# Interface mutations in a minibinder against a PaaI family thioesterase

The target was a PaaI family thioesterase from Sphingomonadales.

Target sequence: MSSEAPVQPQTAQPQTGQPKTGLDEIRLMIERGIKPPMMDLLDIDLNAAEEGRVVFTATPSRRVYNPLGIAHGGFAATMLDSACGLAAKSATRDLSDCVTLELKISYHAPLDESVGEVRAIGTVVSMGRRVAHTRAEILDAHDRLYASATSTLLLAARAPRSNPRSNQG

Starting binder sequence: MSNLTDEDLNFLAKTFSGDLTTPKVEEVLARMAAGEIDEDDPEAEAAFDELEEEYHEIVEEFFRRQ

Folding the sequences together gives this model.
Amino acid sequence: MSSEAPVQPQTAQPQTGQPKTGLDEIRLMIERGIKPPMMDLLDIDLNAAEEGRVVFTATPSRRVYNPLGIAHGGFAATMLDSACGLAAKSATRDLSDCVTLELKISYHAPLDESVGEVRAIGTVVSMGRRVAHTRAEILDAHDRLYASATSTLLLAARAPRSNPRSNQG
Amino acid sequence: MSNLTDEDLNFLAKTFSGDLTTPKVEEVLARMAAGEIDEDDPEAEAAFDELEEEYHEIVEEFFRRQ
């Protein structure tokens, strides 16, 4: 376990090699500022990752509201799905892909801009040989629960590529 | 040391959010949740292998069209 002492530069040091685990790959995504298109569209940020646990953040706003002025359920679903999936990926020991097989969501309280920034926290419940079981929760700054999910993912070997283009030869 | 291209990282990010299942996988997951079988059961293995093969075909087709 590395030191928990805060470091002024947020401790995000450059990766000095090829990523070897899912967590390595997630950290590279954070370091490079790479966001999946859906996260970018909804202004959802991947804030933190450690083995078996990830945190996304977002602030609900009118762009994601339904006509009643609360966030559409799909906004919460997007955060929960991603938190579950990346939690599983963060616990892989190789560069396996995590393919979502199911996602079940419970909505506990409405989200609107009055709640401020929320965190979607994904955690691994169990990592098997073929499947991972995960859960996620959306919490506000006071740890109030707004939505939760469980998800099961297939751990798939990364598909082969037909033409690697990294070599100049 | 190899560098992942932006295209590679973008592709990987997309695959994390994919939902892909089959009726057989759904049945296996239900039986696993009921405690009737586990992931090492031959029916579970066959279902997961089938889905993984389908996933690989999707990924391979994507790269073939590049």

All structures and binding outcomes described here were predicted computationally, and none was measured in an assay.

## The N-terminal segment, the loop after helix 1 and the end of helix 3

The first mutant combined Ser2Asp and Thr15Ser in the binder, and its predicted binding was about equivalent to that of the starting design. Neither original residue had a stable target contact. Asp2 only grazed target Gly17, and Ser15, in helix 1, only grazed target Cys98. Binder Leu4 gained contacts with target Pro19 and Arg32 to no evident benefit, and the starting design remained the running best.

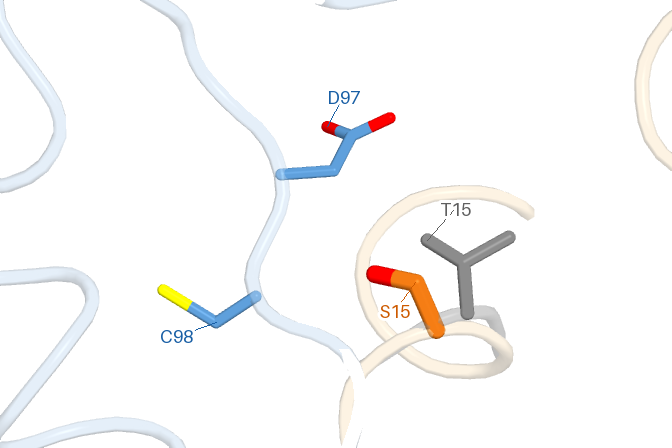
Thr15Ser near target Asp97 and Cys98, with the old side chain in gray, the new one in orange and target residues in blue. Dashes in these pictures mark polar contacts in a single prediction; the description keeps to bonds found in a majority of the models.

With Ser2Asp alone, the binder was expected to bind much as before. Neither serine nor aspartate engaged the target consistently from this terminal loop, so the added charge apparently had no partner. The mutation was not kept.

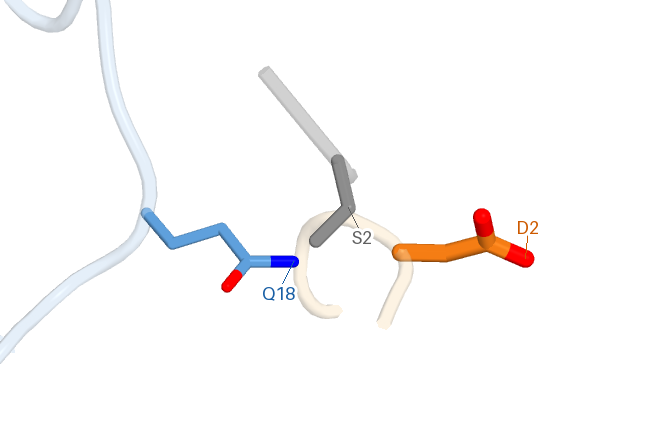
Ser2Asp, shown with target Gln18.

Binding was next computed for the Phe11Leu and Phe63Tyr mutant, and the result was a gain over the running best. Whereas Phe11 had lacked a stable contact, the smaller Leu11 nestled against target Glu25, Leu28, Met29 and Arg32. Tyr63, in helix 3, lay against target Arg161 as phenylalanine had. The binder also shifted, bringing its Leu4 onto target Ile34 and its Leu12 onto target Met29 and Lys35. Better seating of helix 1 was a plausible cause, although neither mutation was tested alone. Both were carried forward.

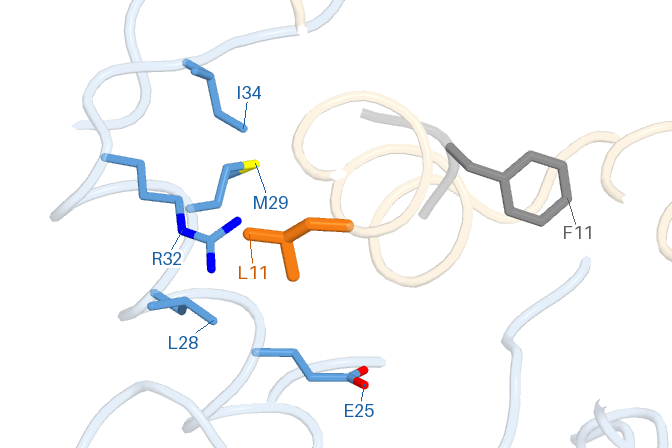
Phe11Leu among target Glu25, Leu28, Met29, Arg32 and Ile34, with the old binder superposed on the new pose.

Judged against the running best, Asp19Tyr conferred essentially no change in predicted binding. Binder Asp19, in the loop after helix 1, had hydrogen-bonded to target Thr100 but lay near the similarly charged target Asp81. Tyrosine removed that charge and still touched Thr100, but lost the hydrogen bond. The two effects may have cancelled, and aspartate stayed.

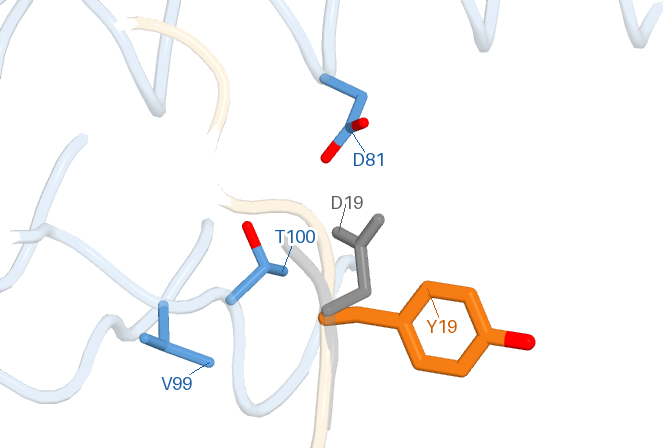
Asp19Tyr beside target Asp81, Val99 and Thr100.

Once Asp8Glu and the reversion Tyr63Phe were in the sequence, predicted affinity was lower. Binder Asp8 had formed a salt bridge with target Arg32 and touched target Ile34; the longer glutamate kept only the latter contact. Binder Glu7 also lost its packing against Arg32, while either ring at position 63 rested on target Arg161. A loosened hold on Arg32 could explain the loss, though a role for the tyrosine hydroxyl was not excluded. Neither mutation was kept.

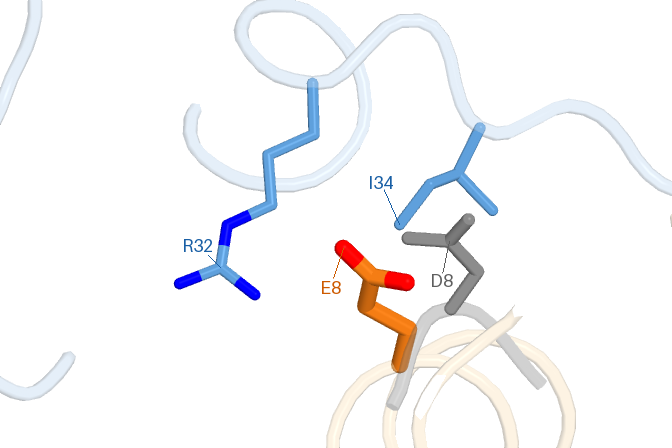
Asp8Glu with target Arg32 and Ile34.

## Helices 2 and 3 against the target's strands and basic loop

Leu51Phe, set against the running best, was predicted to bind far more weakly and was discarded. Binder Leu51, in helix 3, had rested on target Leu154, and phenylalanine reached target Val99 and Leu101 as well. The added contacts did not explain the loss, although the rigid ring may have been too bulky to sit comfortably between the helix and the target's strands.

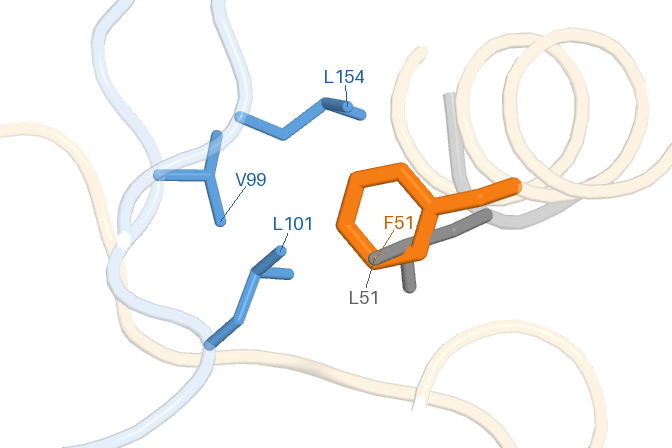
Leu51Phe against target Val99, Leu101 and Leu154.

With Val25Tyr and Glu52Val, the binder was expected to bind far less avidly. Tyr25, in helix 2, kept valine's contact with target Leu101. Binder Glu52 had formed a salt bridge with target Arg130 and a hydrogen bond to the backbone of target Ala157, whereas valine offered only nonpolar contact with target Leu154 and Ala156. The binder moved, losing contacts with target Arg32, Ile34 and Lys89. The missing carboxylate, the bulk of Tyr25 or both could have been responsible, and the pair was dropped.

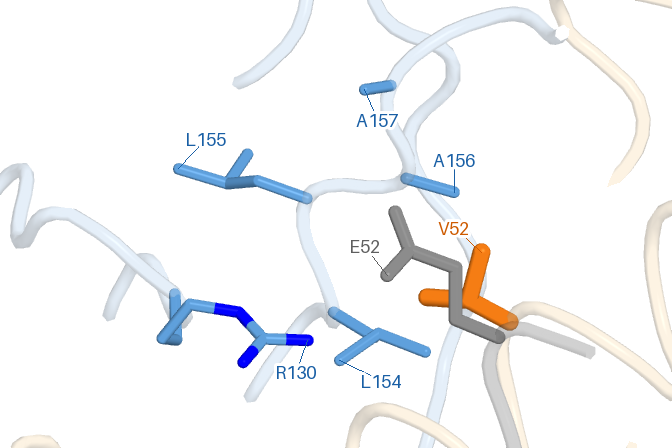
Glu52Val with target Arg130, Leu154, Leu155, Ala156 and Ala157.

Binding was modelled for the Glu39Asp and Glu45Lys mutant, and the result was a loss relative to the running best. Binder Asp39 preserved the hydrogen bonds that glutamate had made to the backbone of target Arg129, Arg130 and Val131. Binder Lys45 gave up salt bridges to both arginines and scarcely reached Arg130. A positive charge beside this basic loop was plausibly unfavorable, but its effect could not be separated from the shortening at position 39. Neither mutation was retained.

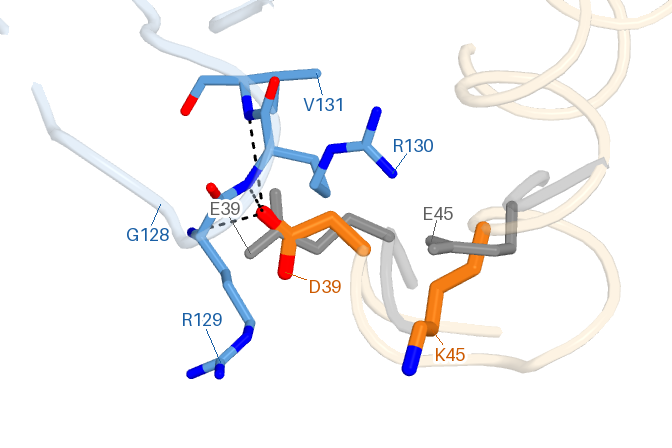
Glu39Asp and Glu45Lys beside target Gly128, Arg129, Arg130 and Val131.

## Charged sites at target Asp81, Arg129, Arg130 and Arg32

Compared with the running best, Asp19His conferred improved predicted binding and was carried forward. Histidine hydrogen-bonded to target Asp81 and packed against both it and target Thr100, so a likely repulsion had apparently become a favorable polar pairing. Aspartate's hydrogen bond to Thr100 was gone, but binder Ser17 now made one and also touched target Cys98. Binder Tyr55 lost its contacts with target Asp97 and Ala156.

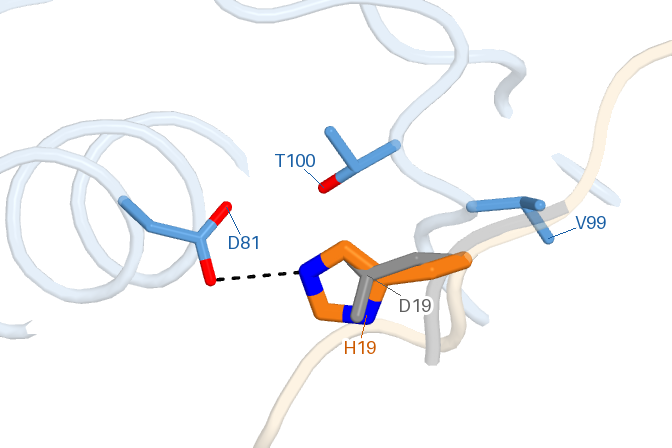
Asp19His beside target Asp81, Val99 and Thr100.

Once Glu45Leu was introduced, computed affinity was about unchanged. Leucine only brushed target Arg129 and Arg130, with which glutamate had formed salt bridges. Those bridges thus seemed dispensable, perhaps because other acidic binder residues engaged the same arginines. The running best kept Glu45.

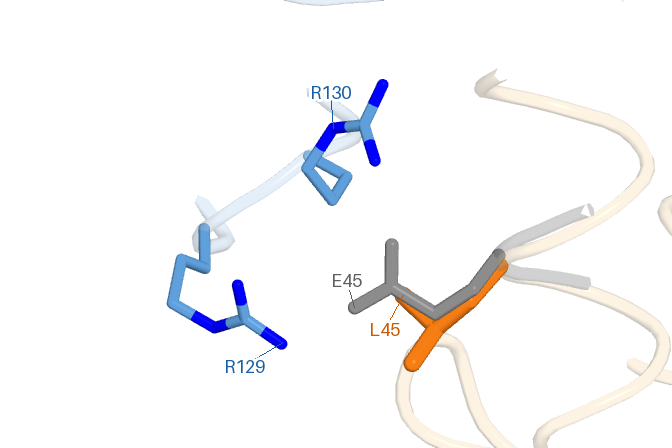
Glu45Leu near target Arg129 and Arg130.

Glu7Asp and the running best were roughly equivalent in predicted binding. Binder Glu7 had lain against target Arg32 and formed a salt bridge with it, whereas the shorter aspartate hardly reached it. This bridge appeared to contribute little, and the mutation was not adopted.

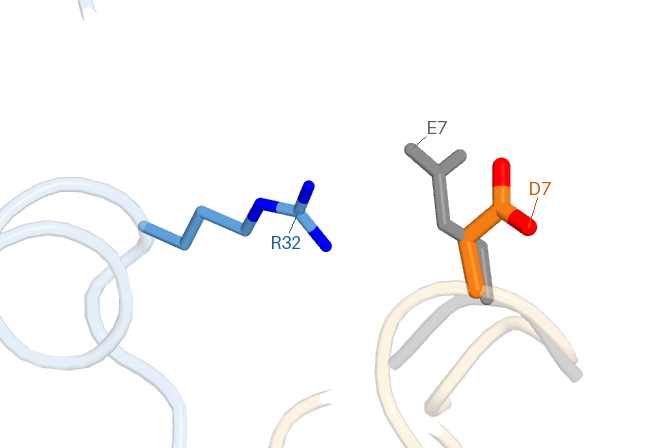
Glu7Asp near target Arg32.

## The Ile34 patch and the polar contacts along the target's strands

With Leu4Asp and Leu12Ile, the binder was predicted to bind less avidly. Binder Leu4 had covered target Ile34 and Pro37, while aspartate found no lasting contact. Binder Leu12 had spanned target Met29, Ile34, Lys35 and Pro36, of which the β-branched isoleucine retained only Ile34 and Pro36. Both mutations reduced coverage of a largely nonpolar patch, so either could have contributed, and both were set aside.

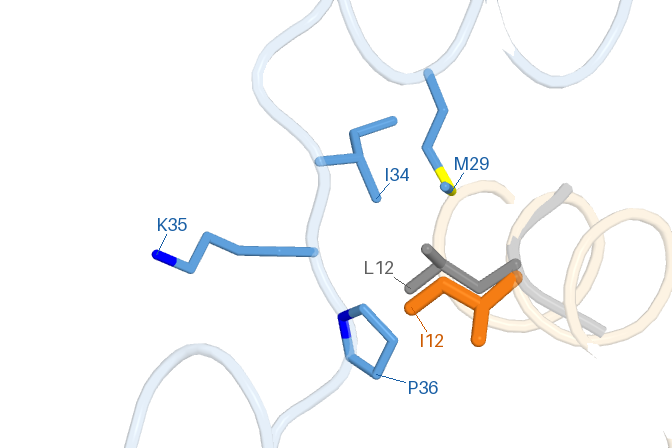
Leu12Ile against target Met29, Ile34, Lys35 and Pro36.

When binding was computed for His19Val, the result was a large loss relative to the running best. Valine still touched target Thr100 but lost histidine's packing and hydrogen bond with target Asp81. Taken with the tyrosine mutant, this suggested that removing the original negative charge was not enough, and that the site favored a suitably placed polar partner for Asp81. Histidine was retained.

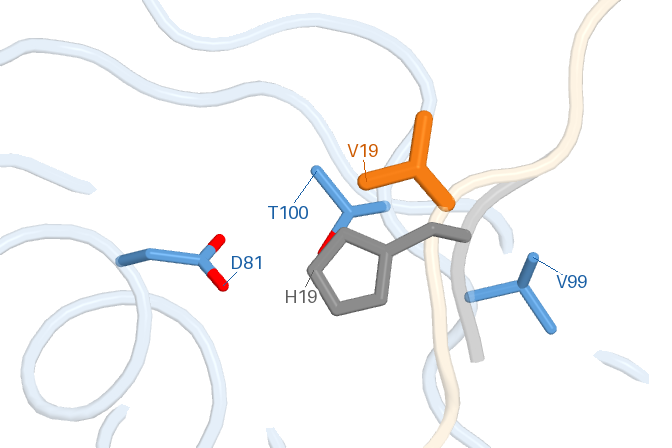
His19Val beside target Asp81, Val99 and Thr100.

Judged against the running best, Glu52Pro conferred greatly diminished predicted binding and was rejected. Like valine before it, proline touched target Leu154 and Ala156 but lost the salt bridge to target Arg130 and the hydrogen bond to the Ala157 backbone. The shared loss pointed to the importance of the carboxylate, although proline may also have strained helix 3.

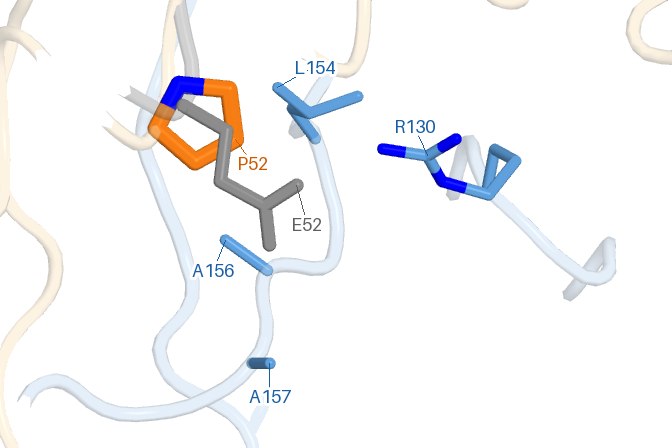
Glu52Pro with target Arg130, Leu154, Ala156 and Ala157.

Once Gly18Gln and His56Asn were both present, modelled affinity was far lower. The backbone of binder Gly18 had hydrogen-bonded to those of target Cys98 and Thr100, and glutamine kept only the pairing with Thr100. Binder Asn56 still touched target Ala159 but lacked histidine's hydrogen bond to the backbone of target Ala157. The binder was repositioned, and its Leu4 left target Ile34 and Pro37. This mutant alone could not apportion the loss, and it was not carried forward.

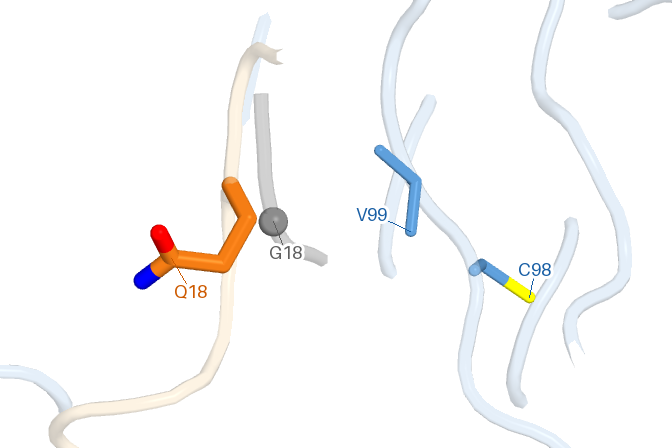
Gly18Gln beside target Cys98 and Val99.

Leu12Pro was weaker than the running best in predicted binding. Proline stayed against target Met29, Ile34 and Pro36 but no longer reached Lys35, and binder Leu4 lost its hold on target Ile34 and Pro37. Lacking a backbone amide hydrogen, proline may have distorted helix 1 and displaced the segment preceding it. Leucine was kept.

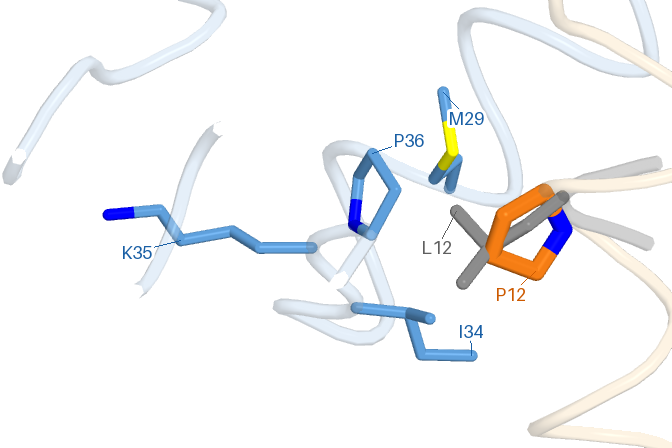
Leu12Pro against target Met29, Ile34, Lys35 and Pro36.

## Target arginines and the loop around Ala157

With Glu7Gln, the binder was expected to bind about as before. The neutral amide gave up glutamate's salt bridge and made only glancing contact with target Arg32. As with aspartate at this position, the loss was tolerated, possibly because binder Asp8 could also pair with that arginine. The running best was unchanged.

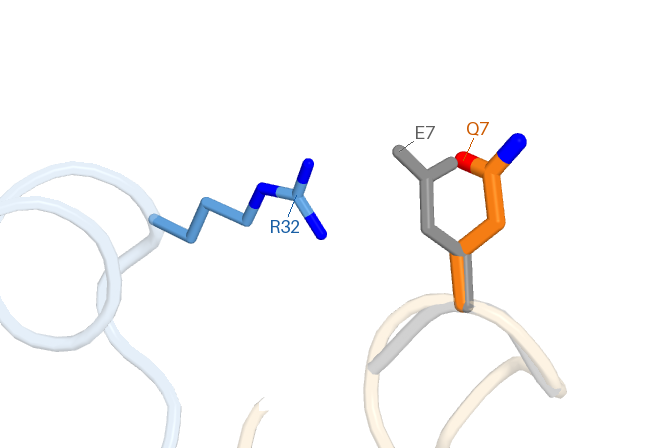
Glu7Gln near target Arg32.

Predicted binding was examined for Glu45Asp, and the result was approximate parity with the running best. Aspartate preserved the salt bridges to target Arg129 and Arg130 and added a backbone hydrogen bond to Arg130. Since leucine had fared similarly without those bonds, the position appeared tolerant of quite different side chains. The mutation was not taken up.

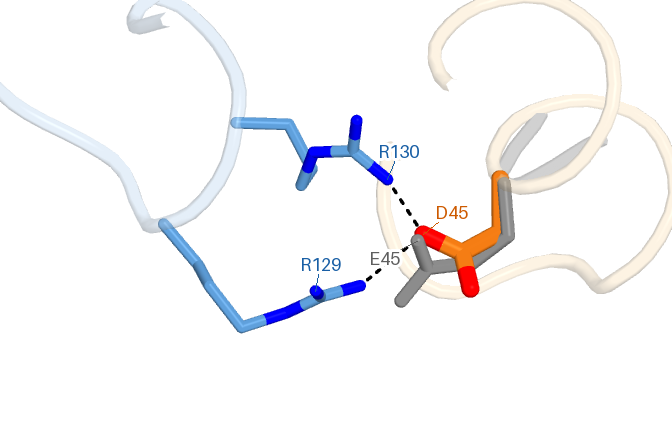
Glu45Asp near target Arg129 and Arg130.

Compared with the running best, His56Asn alone conferred improved predicted binding and was kept. Histidine had hydrogen-bonded to the backbone of target Ala157 and touched Ala159; asparagine bonded to the backbones of both and lay against target Arg158. Its compact amide, both a donor and an acceptor, probably suited this loop. Elsewhere, binder Lys14 and Thr15 gained contact with target Glu25, and binder Phe16 with target Met39. The earlier double mutant's large loss therefore seemed to stem from Gly18Gln, alone or in combination with Asn56.

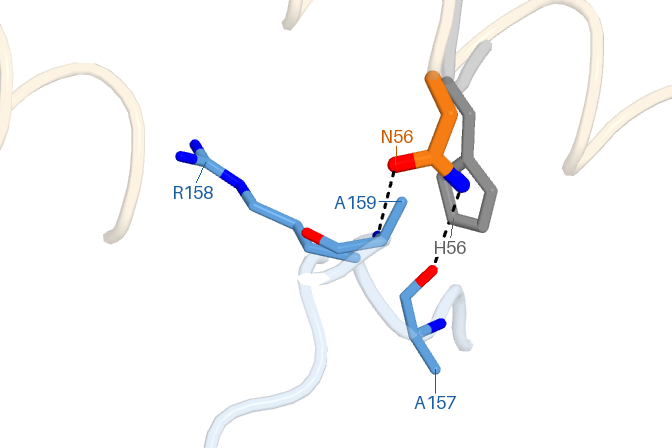
His56Asn with target Ala157, Arg158 and Ala159.

## The interface as a whole

The best design carried Phe11Leu, Asp19His, His56Asn and Phe63Tyr. It was predicted to bind far better than the starting design, and its interface was modelled with confidence.

Final binder sequence: MSNLTDEDLNLLAKTFSGHLTTPKVEEVLARMAAGEIDEDDPEAEAAFDELEEEYNEIVEEFYRRQ

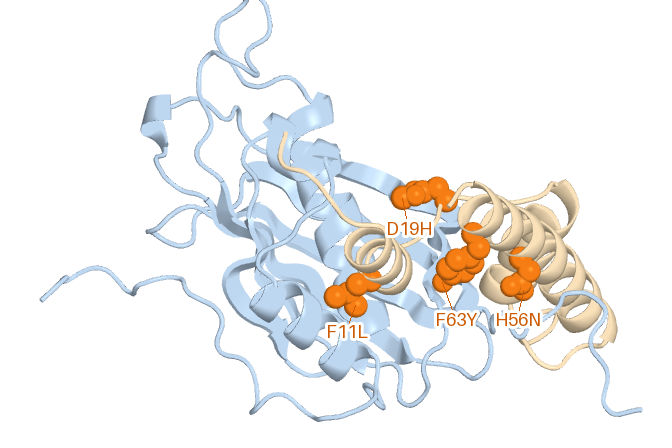
The final complex, with the target in pale blue, the binder in pale orange and side chains that differ from the start as orange spheres.

Near the binder's N-terminus, the predictions favored designs with leucines at positions 4, 11 and 12, covering the target surface around Met29, Ile34 and Pro36, and with Asp8 paired to target Arg32. Most of this evidence, like that for binder Tyr63, came from double mutants. In the following loop, they favored Gly18, whose backbone paired with a target strand, and His19 as a partner for target Asp81. On helix 3, they favored the moderate bulk of Leu51 against target Leu154, the carboxylate of Glu52 between target Arg130 and Ala157, and the amide of Asn56 against the target backbone. Binder Phe16, Glu39, Phe48 and Tyr55 also lined the interface, but none was tested individually.

Mutations at binder positions 2, 7 and 45 offered no predicted gain. The predictions argued against phenylalanine at position 51, valine at 19 and proline at 12 or 52, and, less directly, against glutamine at 18, aspartate at 4 and a positive charge facing target Arg129 and Arg130. Overall, they favored aliphatic side chains sized to the target's nonpolar patches, together with well-placed hydrogen bonds to its backbone and to Asp81.